# Side-chain swaps in a minibinder for a predicted acetyltransferase

The target is a predicted acetyltransferase from Actinomycetes, possibly one domain of it. Its site combines strands bearing aromatic and charged side chains with neighbouring loops.

Target sequence: MAGGITLRLADTSMRPVVERLGQLERHYLSQFTGDQPGPDGLFDFPRLSRFFTDADHHAFLIHSDGRLAGFCLVRPFDDGASFIHAFFVVRALRRHGVGLAAATELLRSRRGRWVIAFMEQNAPAARFWRQVATEVVGDTWTEELQRAPDNGHAFTLLHVDVDRFERDPS

Starting binder, 76 residues: MTLEEKIRKIFRKLYKWLLKMLDKYGKTPEEAEAIKKKFEKLFRENLKKADPGVSDKTVDNFLKGINNYLYVQILL

Here is the predicted structure of the unmutated complex.
Amino acid sequence: MAGGITLRLADTSMRPVVERLGQLERHYLSQFTGDQPGPDGLFDFPRLSRFFTDADHHAFLIHSDGRLAGFCLVRPFDDGASFIHAFFVVRALRRHGVGLAAATELLRSRRGRWVIAFMEQNAPAARFWRQVATEVVGDTWTEELQRAPDNGHAFTLLHVDVDRFERDPS
Amino acid sequence: MTLEEKIRKIFRKLYKWLLKMLDKYGKTPEEAEAIKKKFEKLFRENLKKADPGVSDKTVDNFLKGINNYLYVQILL
């Protein structure tokens, strides 16, 4: 059987795993944000604790063929859409379709509107999320280009409405 | 100073204030929303003072982008 992708809800006992993977994600993103770790060597990861306390905040561990591959965080956006707060696959597995499979499964797991954000200077993420959106909803997604108010760098919001496409049962 | 430079300066100052206020007083969604609305009011007031010719429509467009940025970065 070909190896599968699973998204497993992480409870409080798995928080240290998410924290450690989150440090890898924050480090990767720091090349674009300029964020630096604090005196203890840790990057800030604001809001992470809420994914283990709040009913509408969800953390998932991503497994590929039973092995830990990454994590993702989902929470509400200000208009009630589902928002991908974080999504990370370990670098060794990025070339093997693990990210695409996990992200498409995530979006398909929850009907309704999704918001996905990325910095345009993060070109791999910009290509990846547009590919994910197209895979899940075809050409019906839309995007909204914005400028970061502190430095003017471009960031994009993708709007993806999962469940607009009903399969024709006949 | 360009409009963009004025916006960056005002945002950086008020963002520090916003983070402190949310940390101290913004424990519920209602409290956080009230603080965010005060931030928006302060941003508008400061920008219009620094650039009196700026239209309300232009300020609203910047606040929309700022709101999206706040929600993307770490806030409610």

The target's strands supply R75, F77, F83 and F155, while its loops supply P46, R47, P149 and D150. Every structure and effect described here is computed, not measured. Each trial modifies the running best, initially the starting binder.

## R8H and N68I

What follows from R8H in helix 1 and N68I in helix 3?

The modelled interaction gets much stronger. R8 only grazes the target's P149 loop, whereas H8 lies against it and hydrogen-bonds to the P149 backbone. I68 exchanges the asparagine's contact with target L157 for Q146 and F155, plausibly suiting that aromatic ring. Neither swap can be credited alone, and both enter the running best.

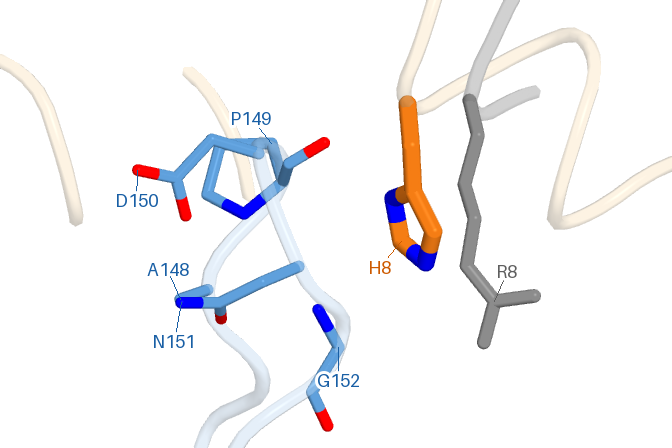
R8H beside target residues A148 to G152, with the old side chain gray, the new one orange and the target's residues blue. Throughout, dashed lines are the polar contacts of just the one model drawn; some don't hold up in repeat predictions, and the text doesn't count them.

## I7M and Y69A

How does the binder fare with I7M in helix 1 and Y69A in helix 3?

It is predicted to bind far more weakly, and cannot be placed reliably. I7 only brushes target P149, but Y69 rests against A148, P149 and F155. Losing that ring is the likelier cause, though the swaps are not separated.

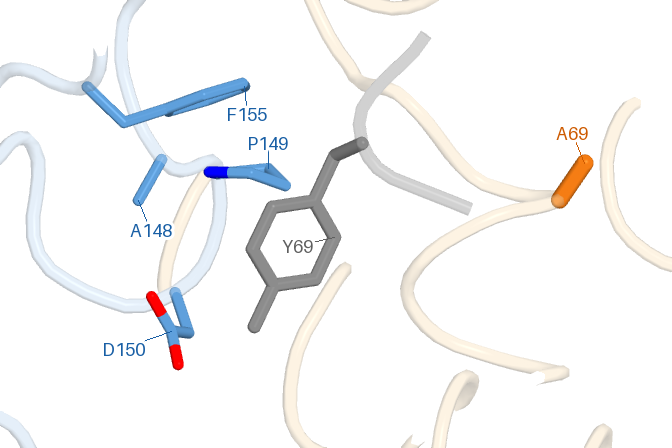
Y69A with target A148, P149, D150 and F155.

## L75G

What does L75G do in the binder's tail?

It weakens the modelled interaction greatly, leaving no dependable placement. L75 makes only glancing contact with target R47, so the contacts do not explain a loss this large.

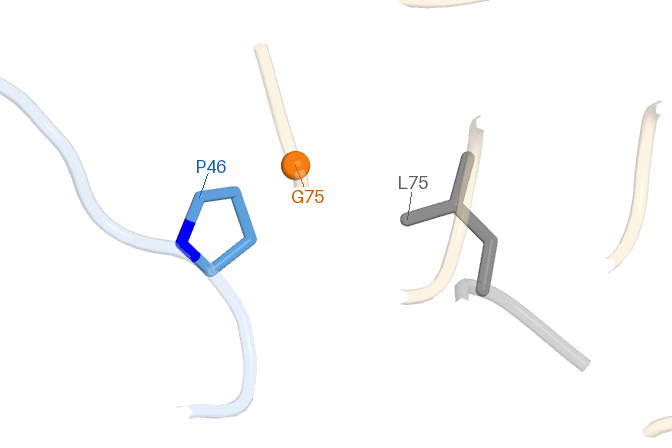
L75G with target P46.

## F11I and I74V

What if helix 1 takes F11I and helix 3 takes I74V?

Predicted binding is weaker, and the binder sits differently. F11 covers target P149 and D150, while the smaller I11 reaches only P149. Binder position 74 moves from target H85 to F77, F83, A117 and F155, but these hydrophobic contacts bring no net gain.

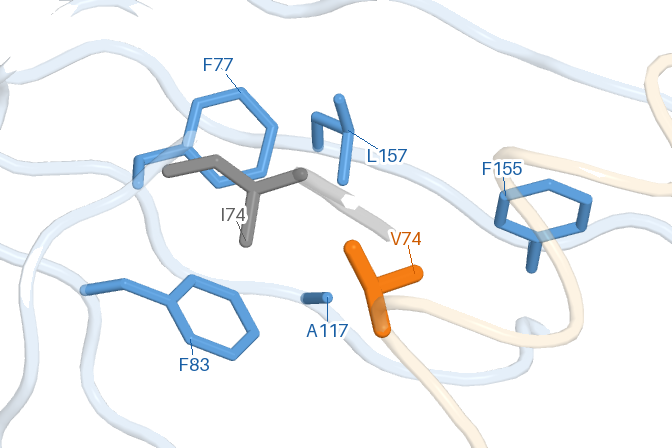
I74V among target F77, F83, A117 and F155.

## L22A

Does L22A in helix 1 matter?

The modelled interaction stays about the same. Leucine and alanine both just skim target R47, suggesting that bulk here adds little. Binder I74 gains contact and a backbone hydrogen bond with that arginine, but the swap is not kept.

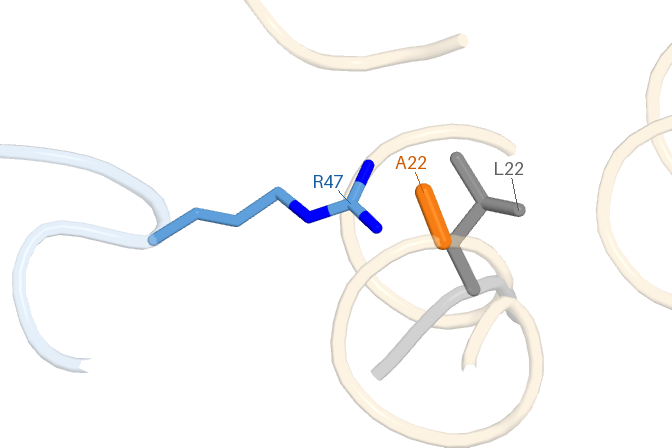
L22A near target R47.

## I66V

What is the effect of I66V in helix 3?

The design is predicted to bind much more weakly, with its placement uncertain. I66 sits against target P149, and valine, one carbon smaller, may be too short to maintain that fit.

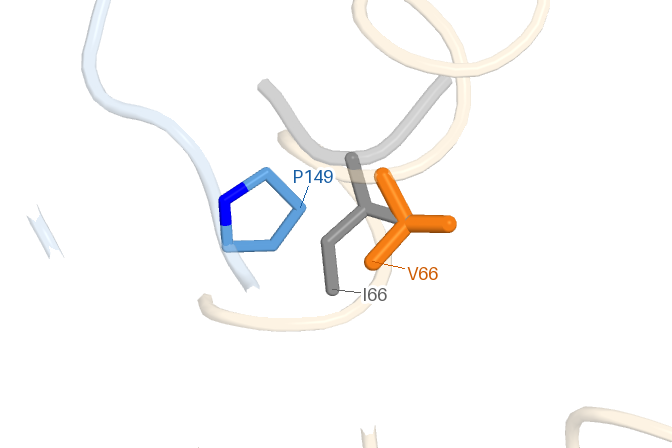
I66V beside target P149.

## H8N and I66E

How do H8N and I66E act together?

The modelled interaction becomes far weaker, and no reliable arrangement emerges. Both original residues lean on target P149, with H8 also bonding to its backbone. Losing a ring and putting charge beside a nonpolar proline could each contribute.

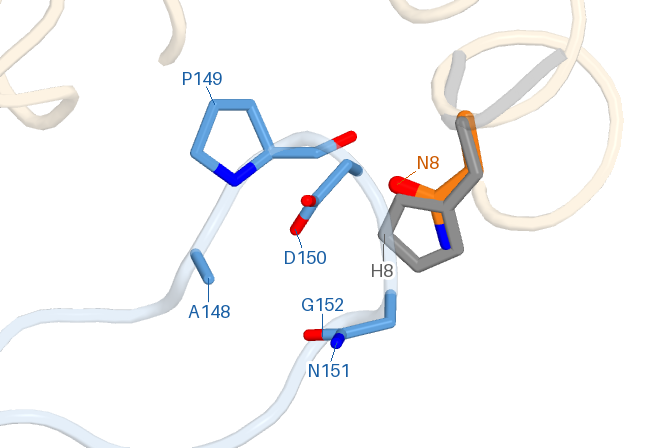
H8N alongside target A148 to G152.

## I7V and L75G

What happens when I7V accompanies L75G?

This pair is predicted to bind far more tightly and joins the running best. V7, like isoleucine, only brushes target P149, while G75 lightly meets target R47 and now R75. Binder I74 gains a backbone hydrogen bond to target R47, perhaps helped by a more flexible tail. Since L75G alone fares badly, I7V makes the difference in this pairing, although its contacts do not show why.

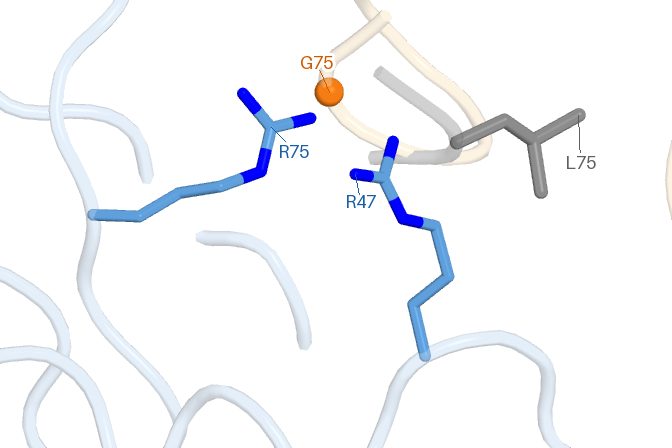
L75G near target R47 and R75.

## Y69F and G75N

Where do Y69F and G75N leave the design?

Predicted binding is essentially unchanged, and neither is kept. F69 preserves the ring's contacts with target A148, P149 and F155 but loses the hydrogen bond to D150. N75 adds hydrogen bonds to target R47, R50, H57 and R75. The hydroxyl may be dispensable, or the two changes may cancel.

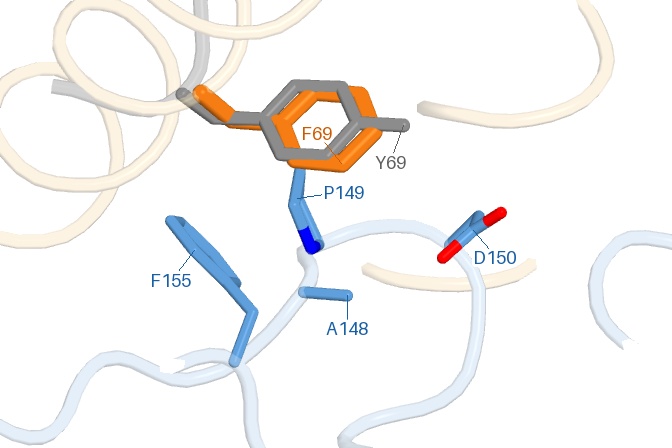
Y69F with target A148, P149, D150 and F155.

## I68E and Y69I

What comes of the adjacent swaps I68E and Y69I?

The modelled interaction weakens sharply, with no trustworthy placement. Glutamate puts charge where I68 meets target Q146 and F155. Isoleucine removes both the ring lying on target P149 and the hydrogen bond to D150. Either swap could be responsible.

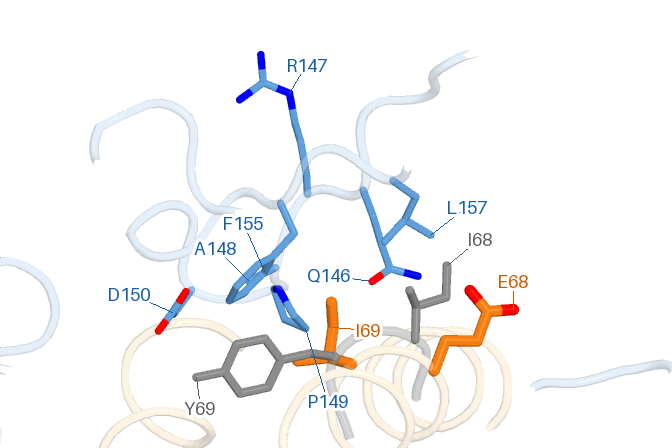
I68E and Y69I with target Q146 to D150, F155 and L157.

## A32S and I68Q

How does A32S in helix 2 combine with I68Q?

The variant is predicted to bind more weakly. S32 turns a faint contact with target R47 into a hydrogen bond, but Q68 loses the isoleucine's hold on target F155 and only skims E144, Q146 and L157. This suggests that binder position 68 prefers a hydrophobic side chain.

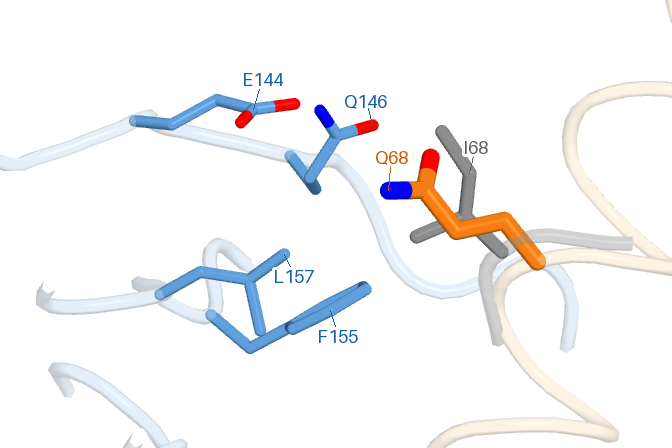
I68Q near target E144, Q146, F155 and L157.

## V7M and H8N

What do V7M and H8N do side by side in helix 1?

They make the modelled interaction much weaker. M7 gains contact with target P149, but N8 hardly reaches that loop and lacks the histidine's current hydrogen bond to the target's G152 backbone. Binder I68 also loses target F155. Both H8N variants fare badly, as do both with M7, so the cause remains unresolved.

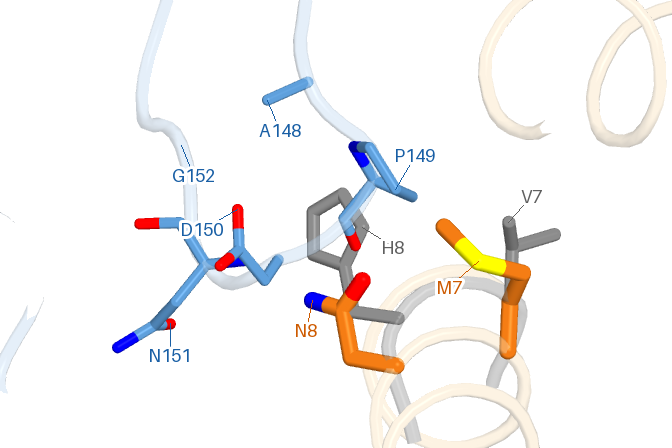
V7M and H8N beside target A148 to G152.

## Y71F and L76K

Do Y71F in helix 3 and L76K in the tail shift the outcome?

Predicted binding holds about level, so the running best stands. F71 keeps the backbone hydrogen bond to target R75 and the contacts with F77 and D78, losing the hydroxyl's bond to the D78 backbone. Where L76 grazes target R47, the K76 backbone bonds to R50, while binder I74 loses its bond to target R47. These changes may offset one another.

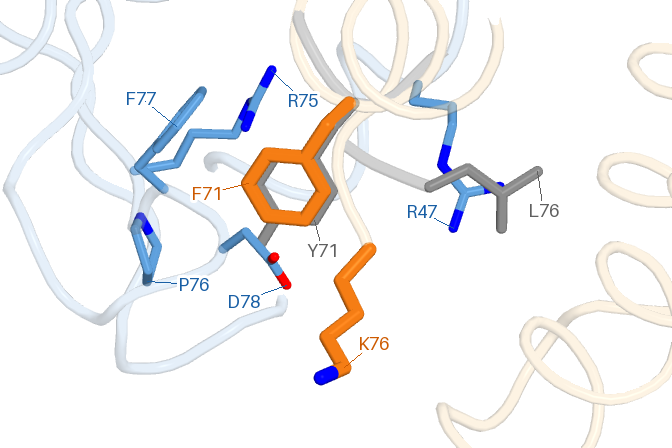
Y71F and L76K with target R47 and R75 to D78.

## Y71E

How does the design respond to Y71E?

The modelled interaction gets stronger, and the swap is carried forward. E71 retains the tyrosine's contacts with target R75, F77 and D78 and adds a salt bridge to R75. That attraction appears to outweigh the nearby negative charge of target D78.

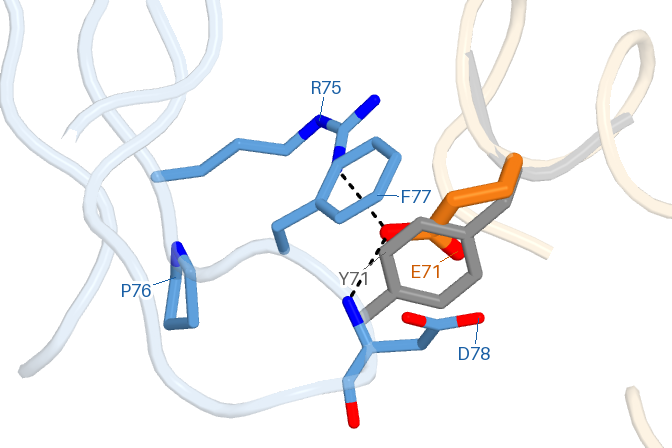
Y71E beside target R75, P76, F77 and D78.

## V72L

What does V72L bring to helix 3?

Much weaker binding is predicted. V72 fits against target F77, F83 and A117, its backbone bonded to R75. Leucine also reaches target F155 and L157 but loses that bond, while binder L19 and I74 lose contact with target P46 and R47 respectively. The extra bulk probably displaces the binder.

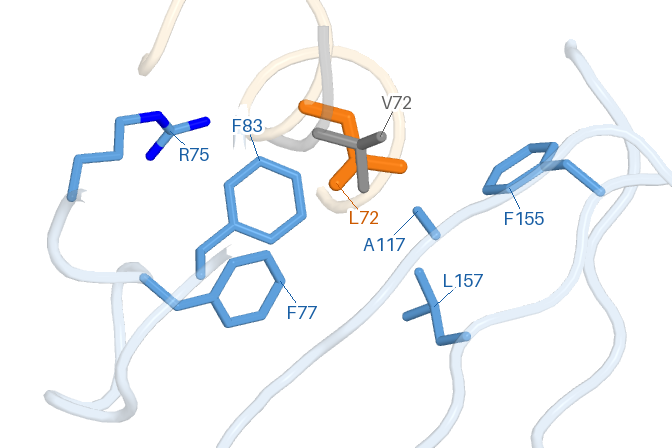
V72L among target R75, F77, F83, A117, F155 and L157.

## L19I

Does L19I in helix 1 make a difference?

The modelled interaction hardly changes, and leucine stays. Both isomers rest on target P46, which seems to accept either shape. Target R47 gains a hydrogen bond from the binder's G75 backbone but loses its packing with binder I74.

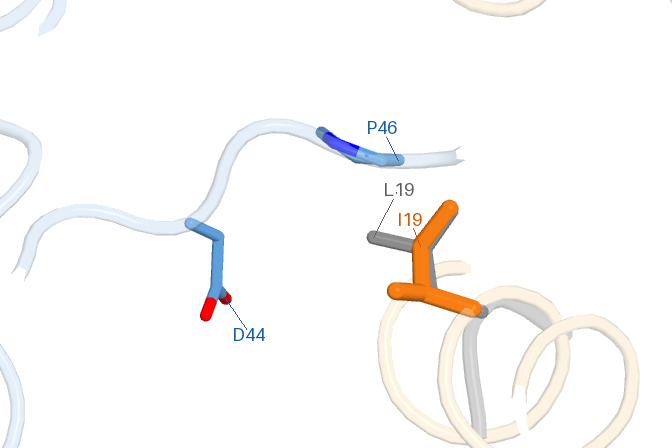
L19I near target D44 and P46.

## A32M and I66E

What results from pairing A32M with I66E?

The design is predicted to bind far more weakly. M32, like alanine, stays peripheral, brushing target R47 and R50. E66 loses the isoleucine's contact with target P149 and finds no lasting partner, while binder H8 and F11 lose parts of their grip on the same loop. Given the I66V result, position 66 is the likelier cause.

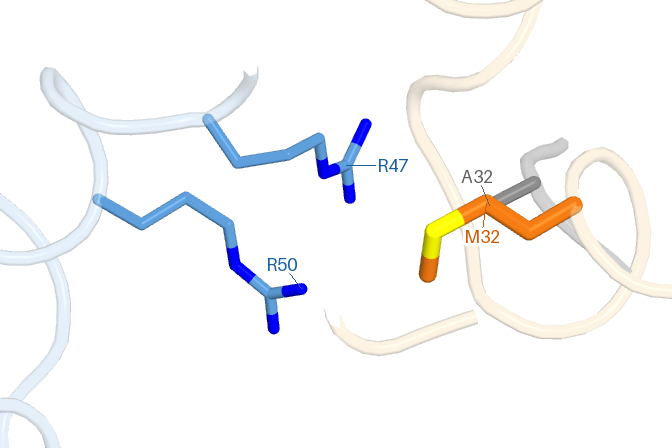
A32M near target R47 and R50.

## What the target wants from a binder

The best design in the series carries I7V, R8H, N68I, Y71E and L75G, and is predicted to bind far more tightly than the start, with a confidently modelled interface.

Final sequence: MTLEEKVHKIFRKLYKWLLKMLDKYGKTPEEAEAIKKKFEKLFRENLKKADPGVSDKTVDNFLKGINIYLEVQIGL

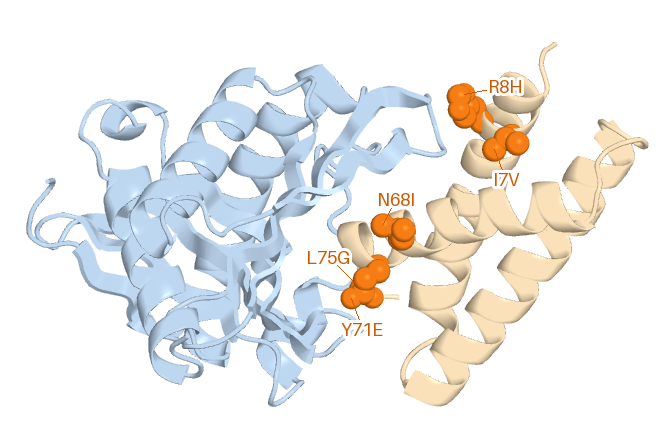
The final complex, with the target pale blue, the binder pale orange and side chains that differ from the start as orange spheres.

The predictions favor surrounding the target's P149 loop with rings at binder positions 8, 11 and 69 and isoleucine at 66. Along the target's strands, they favor hydrophobic I68 against F155, acidic E71 beside R75, and compact V72 against F77, F83 and A117. Support for positions 8, 11, 68 and 69 comes only from paired swaps.

They disfavor a shorter or charged residue at binder position 66, polar residues at 68, loss of the ring at 69 and extra bulk at 72. Positions 19 and 22 tolerate the swaps tried, while glycine at 75 is favored only alongside V7.